# A minibinder and its interface with a DUF4303 protein

The starting design is a 90-residue minibinder that sets its helices and a connecting loop against an acidic face of the DUF4303 domain-containing protein from *Pseudomonas entomophila*.

Target sequence: MHTEKLTMDWAGLKEHIADAVIQSLPELLAAHPGENVYAIALYTDSSAMTVALAANSWEALEIKLRAEDELDRQDLEAAYTWATSEWVYEGWGGQHFEPVCERLRESEARSDFDTFKQTVISCMVEALECVSRKGVFESICHVRPILFVSMTDDNAAEGIENSSARMLNSNEVLHKFLARYQV

Starting binder: DPRRRIVRVPRRLARRSGSGSAAAQARSLARLLRHPGGSFQMSLAARDQIERDLEEGLADPDAEEVEIDVSDFSDAEREALERRVAHLAR

Predicted complex (target, then binder):
């Protein structure tokens, strides 16, 4: 019983996350035709209670930046460009991810929380890799977006964003992303 | 309530806007508070709580401070908000 309570079907979780991405992205692009999505991310929280999708387009970014005074824009541009919490399509397709979130909240594997959280993060990266290998991003997006995994309310977010981005993207698209918070 | 956690935000941190509305001031200050530096991101719940408490507190023109209820913030979120408020208040 103890071993069974600590076991989670991580391959099944990864597949469920990948399926939720595949269901969510076409809905986004159908709802917002003509927008050029430049970034897509999966994210969780510091307690690993959720998996959610976020995306942003150059068009949505420009609208948000134009609404700011020039001094505020200078301070906010990096966050508006790269922080999932500032993206217009934060939490997109949440209904597709809710069953994943329920599995996370109810899992007894949480008893070893550091391992649980790291494994959830790995599942999110692997789900994006899986979707990428199927050619989905190229078939749906005009230009392949930058892909990464992030976290809210956690100081480790930048490290996870950088490491996941290196795994998911070619070197030529990474340059600006990795330098995004340099003054 | 000993479990209630509060961060106090001086009213003077709300920048004046051309409209002058309390809602506009609350949104402007919330944008500054939710980005304490680098890649750190407040959760959606924390961002909503900050904005709601600012809107409520700034609606009272005589209030010199606004209280943000951080009881449900993570430790990292509470500490980041406290540092950001202290930084802006200098």
């Amino acid at each position: 019983m103890h071993t069974e309570k600590l076991t989670m079907d991580w391959a099944g979780l990864k597949e469920h996350i990948a399926d939720a991405v595949i269901q969510s992205l076409p809905e986004l692009l159908a709802a917002h035709p003509g927008e050029n999505v430049y970034a897509i991310a999966l994210y969780t929280d510091s307690s690993a209670m959720t998996v959610a999708l976020a995306a942003n387009s150059w068009e949505a970014l420009e609208i948000k930046l134009r609404a700011e005074d020039e001094l505020d824009r200078q301070d906010l541009e990096a966050a508006y460009t790269w922080a999932t919490s500032e993206w217009v399509y934060e939490g997109w397709g949440g209904q597709h991810f809710e069953p994943v979130c329920e599995r996370l909240r109810e899992s007894e594997a949480r008893s070893d929380f550091d391992t649980f959280k790291q494994t959830v993060i790995s599942c999110m990266v692997e789900a994006l890799e899986c979707v990428s290998r199927k050619g989905v991003f190229e078939s749906i997006c005009h230009v392949r977006p930058i892909l990464f995994v992030s976290m809210t309310d956690d100081n480790a977010a930048e490290g996870i964003e950088n490491s996941s981005a290196r795994m998911l993207n070619s070197n030529e698209v990474l340059h600006k992303f990795l330098a995004r918070y340099q003054v | 309530d000993p479990r209630r956690r509060i961060v106090r935000v001086p009213r003077r941190l709300a920048r004046r806007s051309g409209s002058g509305s309390a809602a506009a001031q609350a949104r402007s200050l919330a944008r500054l508070l939710r980005h304490p530096g680098g890649s750190f991101q407040m959760s959606l719940a924390a961002r909503d709580q900050i904005e709601r408490d600012l809107e409520e507190g700034l609606a009272d023109p005589d209030a010199e401070e606004v209280e943000i209820d951080v009881s449900d913030f993570s430790d990292a979120e509470r500490e980041a908000l406290e540092r950001r408020v202290a930084h802006l208040a200098r």

The binder's first helix lies by target Glu68 and Glu86, and the following loop reaches target Ser85 and Asp153. Its second helix meets target Glu90, while its third approaches Asp153. All structures and binding changes here are a model's predictions for each variant, not measurements. Each mutant of the binder is compared with its parent, the best design so far.

## The acidic face and outlying loops

The first mutant has isoleucine in place of Arg31, leucine in place of Phe40 and asparagine in place of Arg47. The arginines form salt bridges with target Glu68 and Glu90, respectively, and Phe40 rests against target Asp153, Asp154 and Asn155. Computed binding drops sharply, leaving no reliable pose. Lost charge pairing may contribute, but the mutations cannot be judged separately.

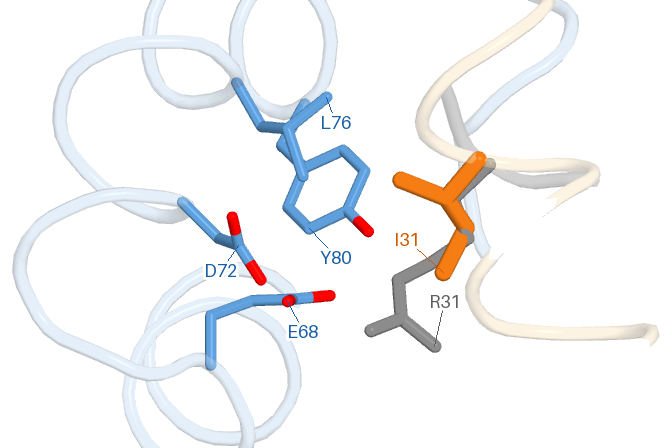
Isoleucine in place of Arg31 is overlaid on the parent's pose near target Glu68, Asp72, Leu76 and Tyr80, with the old side chain gray, the new orange and target residues blue. Each close-up shows one of several predicted models, with close polar atoms joined by dashes; the discussion ignores those that don't recur across predictions.

Aspartate in place of Ser74 changes a loop residue that grazes target Asp153. This is expected to hurt badly. The binder's placement becomes uncertain, plausibly because the neighboring carboxylates repel.

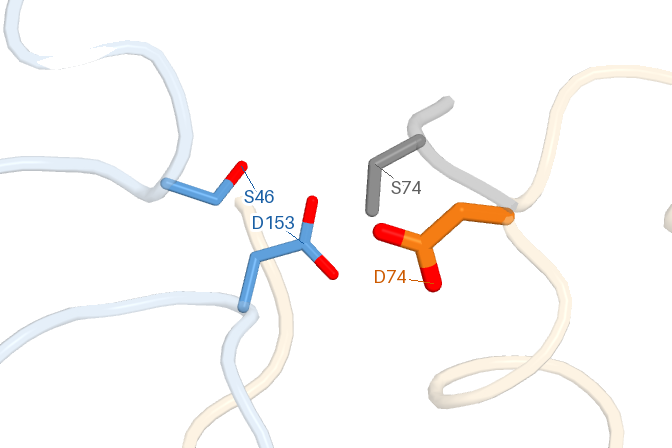
Aspartate in place of Ser74 is shown with target Ser46 and Asp153.

Asparagine in place of Arg16 and arginine in place of Gly18 alter loop positions with no lasting target contact. Computed binding is essentially unchanged, and the parent stays. Neither new side chain engages the target, which probably explains the indifference.

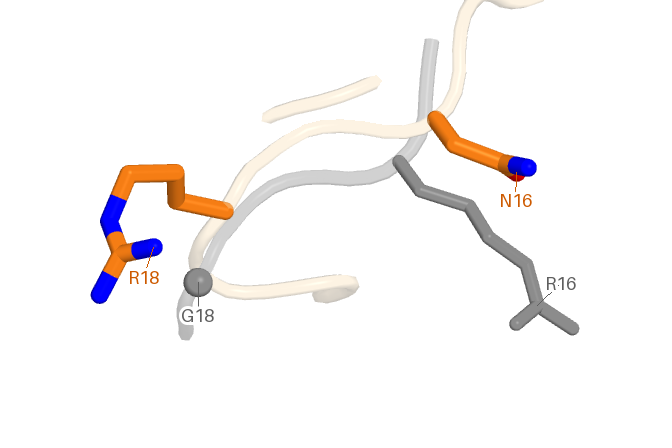
Asparagine in place of Arg16 and arginine in place of Gly18 have no target residue close enough to draw.

## The central loop and second helix

Tyrosine in place of Arg47 replaces a second-helix residue that pairs with target Glu90, leans on target Ser85 and hydrogen-bonds to that serine's backbone. Computed binding falls steeply. No dependable pose remains, suggesting that a neutral ring cannot stand in for arginine's charge and flexible reach.

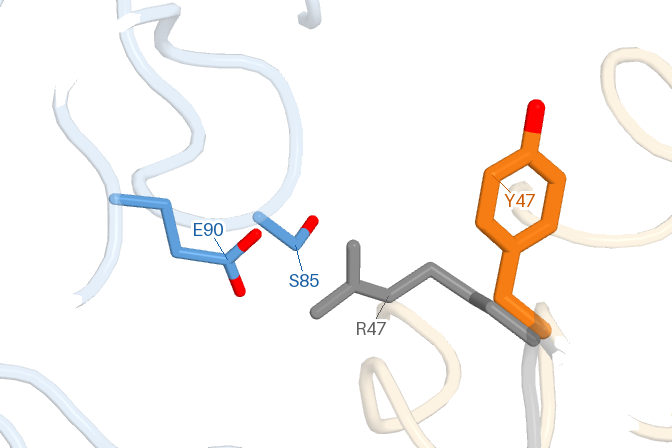
Tyrosine in place of Arg47 is overlaid on the parent's pose beside target Ser85 and Glu90.

Alanine in place of Phe40 trims the ring lying against target residues 153–155, while aspartate in place of Arg47 reverses the charge facing target Glu90. Together they are expected to hurt greatly, and the model cannot settle on a complex. Repulsion from Glu90 could suffice, so the ring's own importance remains unknown.

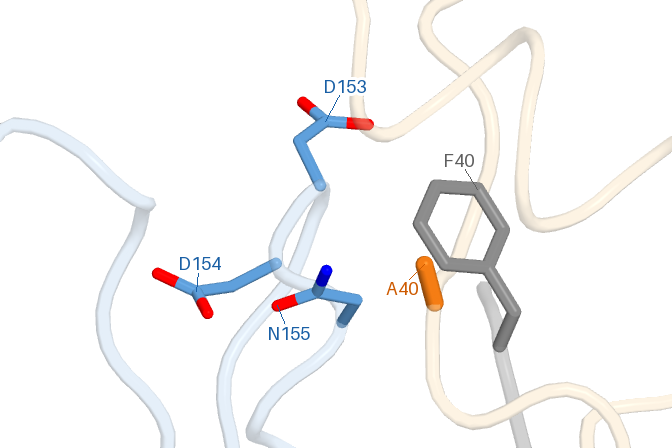
Alanine in place of Phe40 appears with target Asp153, Asp154 and Asn155.

Within the central loop, asparagine in place of Ser39 accompanies phenylalanine in place of Gln41. Ser39 touches target Glu158 and Tyr181, hydrogen-bonding to the glutamate's backbone. Gln41 hydrogen-bonds to target Thr84, Ser85 and Ser150, and its backbone pairs with that of target Asp153. Computed binding plunges, and the pose is unresolved. Phenylalanine cannot reproduce glutamine's side-chain hydrogen bonds, a likely cause, although Asn39 may contribute.

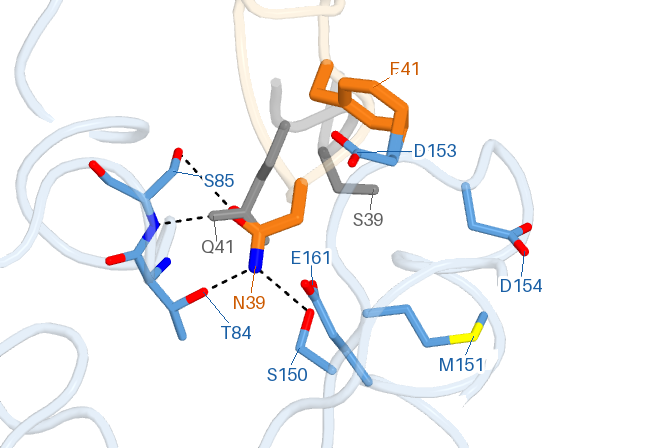
Phenylalanine in place of Gln41 and asparagine in place of Ser39 are shown with target residues including Thr84, Ser85, Ser150 and Glu161.

Arginine in place of Leu44 puts a charge at a second-helix position with no persistent target contact. Computed binding goes up, and this mutant becomes the parent. Arg44 forms a salt bridge with target Glu90 and a hydrogen bond to its backbone, apparently reinforcing the site that binder Arg47 already holds.

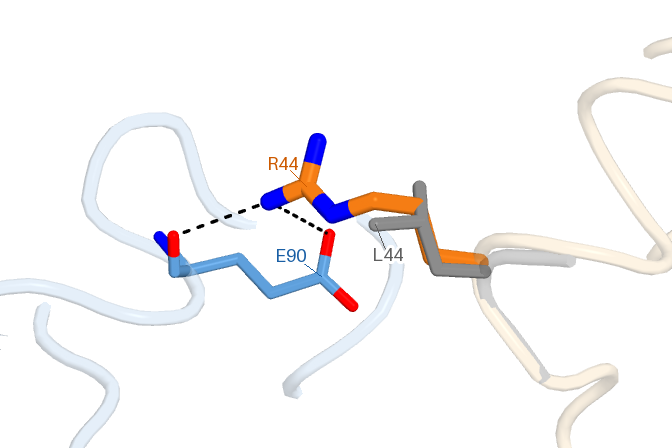
Arginine in place of Leu44 is shown beside target Glu90.

Next door, histidine in place of Ser43 enlarges a loop residue that only brushes target Thr152. The mutation is expected to hurt. Histidine makes the same marginal contact, so the contacts do not explain the loss.

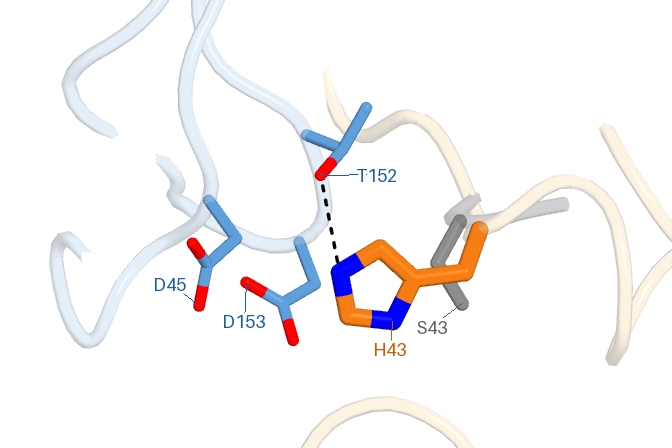
Histidine in place of Ser43 appears with target Asp45, Thr152 and Asp153.

## The first helix and its surroundings

Glutamate in place of Arg34 comes with threonine in place of Arg83. Arg34, in the first helix, pairs with target Glu86 and lies near target Lys64; Arg83, in the third, skims target Asn155. Computed binding goes far down, with no trustworthy placement. Repulsion from Glu86 may outweigh any attraction to Lys64, though neither mutation is tested alone.

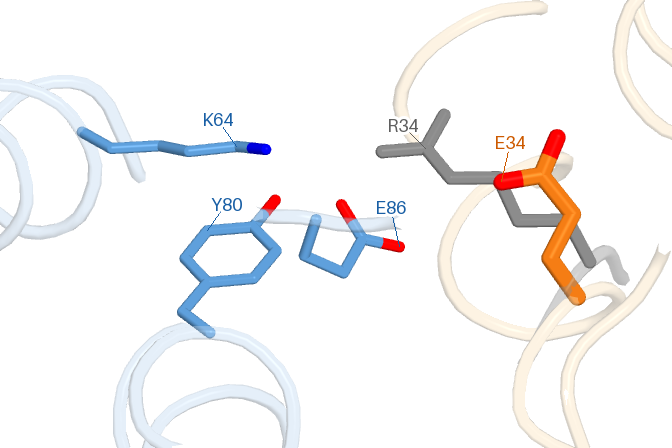
Glutamate in place of Arg34 is shown with target Lys64, Tyr80 and Glu86.

Asparagine in place of Arg16 and arginine in place of Gly18, both outside the interface, return alongside alanine in place of Arg31, which removes a salt bridge to target Glu68. The combination is expected to help, and all three mutations enter the parent. Ala31 nestles against target Leu76 and Tyr80. Elsewhere, binder Arg15 gains a salt bridge to target Asp72, and binder Ser28 and Ser74 gain hydrogen bonds to target Glu68 and Asp153, respectively. Since the loop pair made little difference earlier, alanine is the probable cause, perhaps letting the helix settle against a hydrophobic patch.

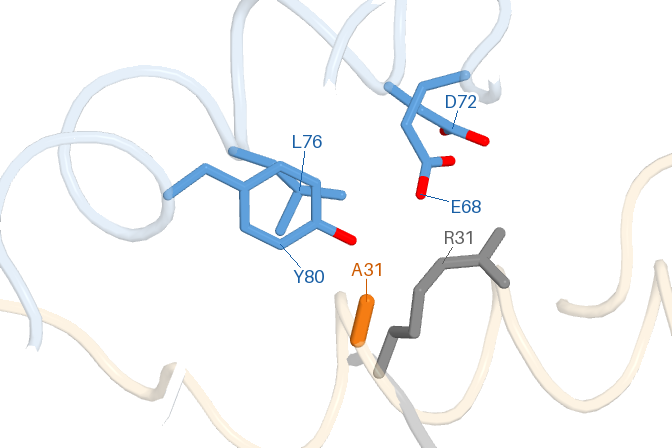
Alanine in place of Arg31 appears with target Glu68, Asp72, Leu76 and Tyr80.

Another mutant has leucine in place of Arg27, lysine in place of Leu32 and glycine in place of Arg44. Arg27 pairs with target Glu68 and hydrogen-bonds to the backbone of target Ala67, Leu32 lies against target Asp75 and Leu76, and Arg44 pairs with target Glu90. A large fall in computed binding follows, and the arrangement becomes uncertain. Lost salt bridges, disturbed nonpolar contact and a helix loosened by glycine are all possible causes.

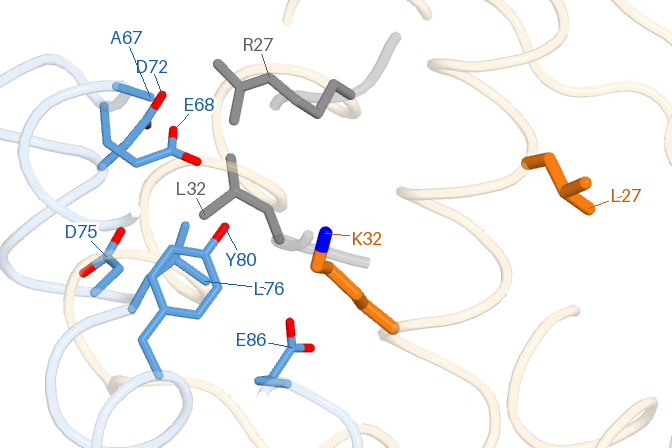
Lysine in place of Leu32 and leucine in place of Arg27 are overlaid on the parent's pose near target residues including Ala67, Glu68, Asp75 and Leu76.

Tryptophan in place of Arg15 and histidine in place of Arg47 replace salt-bridge partners of target Asp72 and Glu90, respectively. The pair is expected to hurt severely. No convincing complex emerges, probably because neither ring supplies arginine's dependable positive charge, though the change at position 47 might be enough.

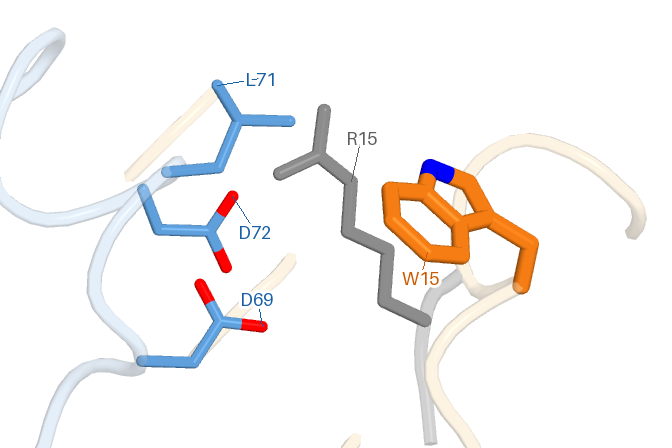
Tryptophan in place of Arg15 is overlaid on the parent's pose near target Asp69, Leu71 and Asp72.

## The rim and the contacting helices

Threonine in place of Ser74 and phenylalanine in place of Glu77 both alter neighbors of target Asp153. The serine hydrogen-bonds to it, and the third-helix glutamate touches it despite their like charges. Computed binding drops heavily, without a reliable pose. The branched threonine or bulky ring may crowd this site, outweighing any relief from repulsion.

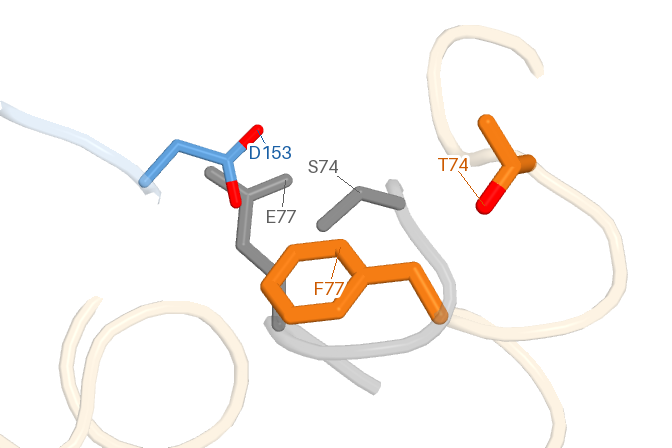
Phenylalanine in place of Glu77 and threonine in place of Ser74 are overlaid on the parent's pose beside target Asp153.

Aspartate in place of Ser21, in a loop, and glutamine in place of His87, in the third helix, change residues without sustained target contact. Computed binding rises, and both are carried forward. The new residues make no lasting contact either, so the interface offers no explanation.

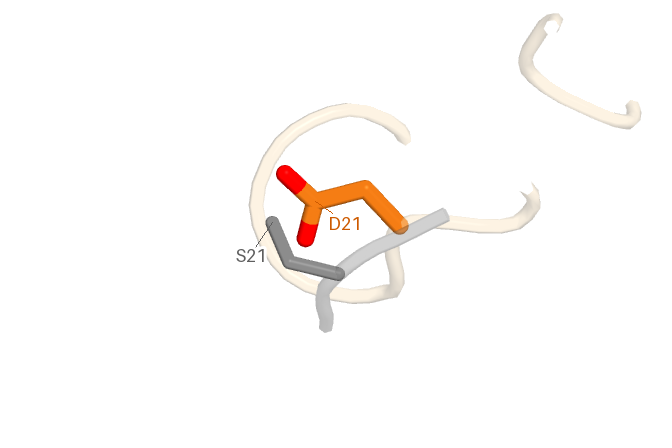
Aspartate in place of Ser21 has no target residue near enough to show.

Leucine in place of Ala31 adds bulk against target Leu76 and Tyr80, while glutamine in place of Arg47 removes a charge paired with target Glu90. These mutations are expected to hurt a great deal, and the binder cannot be placed with confidence. Leucine may be too large, but the lost arginine could account for the result.

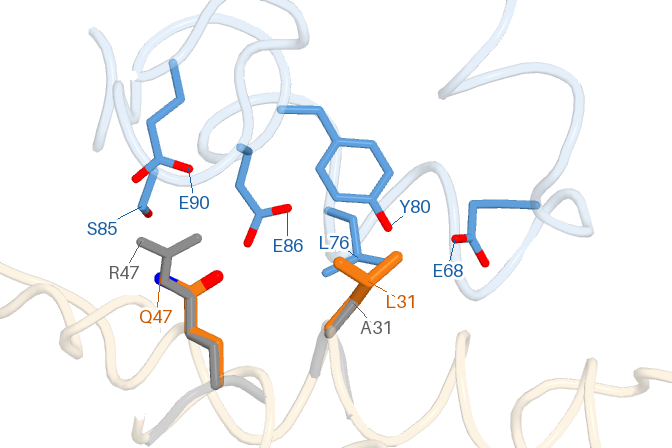
Leucine in place of Ala31 and glutamine in place of Arg47 are overlaid on the parent's pose near target residues including Leu76, Tyr80, Ser85 and Glu90.

## The interface as a whole

The best design carries the new residues Asn16, Arg18, Asp21, Ala31, Arg44 and Gln87. Its computed binding is far above that of the starting design, and its interface is confidently predicted.

Best binder: DPRRRIVRVPRRLARNSRSGDAAAQARSLAALLRHPGGSFQMSRAARDQIERDLEEGLADPDAEEVEIDVSDFSDAEREALERRVAQLAR

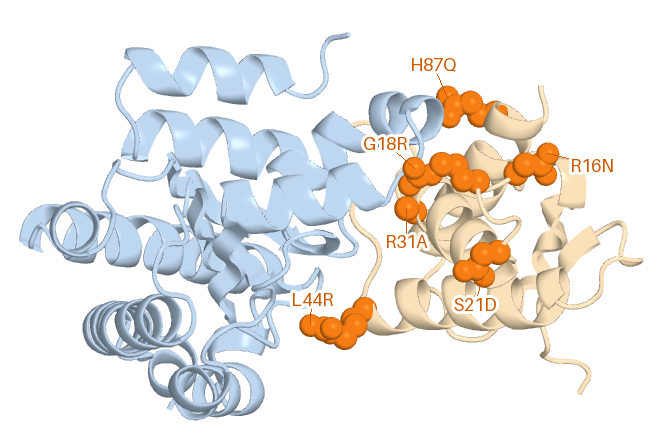
The whole complex shows the target in pale blue and the binder in pale orange, with side chains that differ from the start as orange spheres.

The predictions favor long, positive side chains facing the target's carboxylates: binder Arg44 and Arg47 at Glu90 and, on less direct evidence, binder Arg34 at Glu86 and binder Arg15 at Asp72 and Asp75. Against target Leu76 they favor nonpolar contact from binder Ala31 and Leu32, even at the cost of the salt bridge from position 31.

In the binder's central loop, the favored design keeps Gln41 as a hydrogen-bonding hub, Phe40 against target residues 153–155, His35 bonded to target Glu86, and Ser39, now bonded to target Glu161 and Arg180. Small serines are favored at binder positions 43 and 74.

The predictions argue against an acid at binder position 74, histidine at 43 and, more tentatively, an acid at 34 or an aromatic ring at 41 or 77. Their most consistent warning concerns Arg47: every mutant lacking it has far lower computed binding.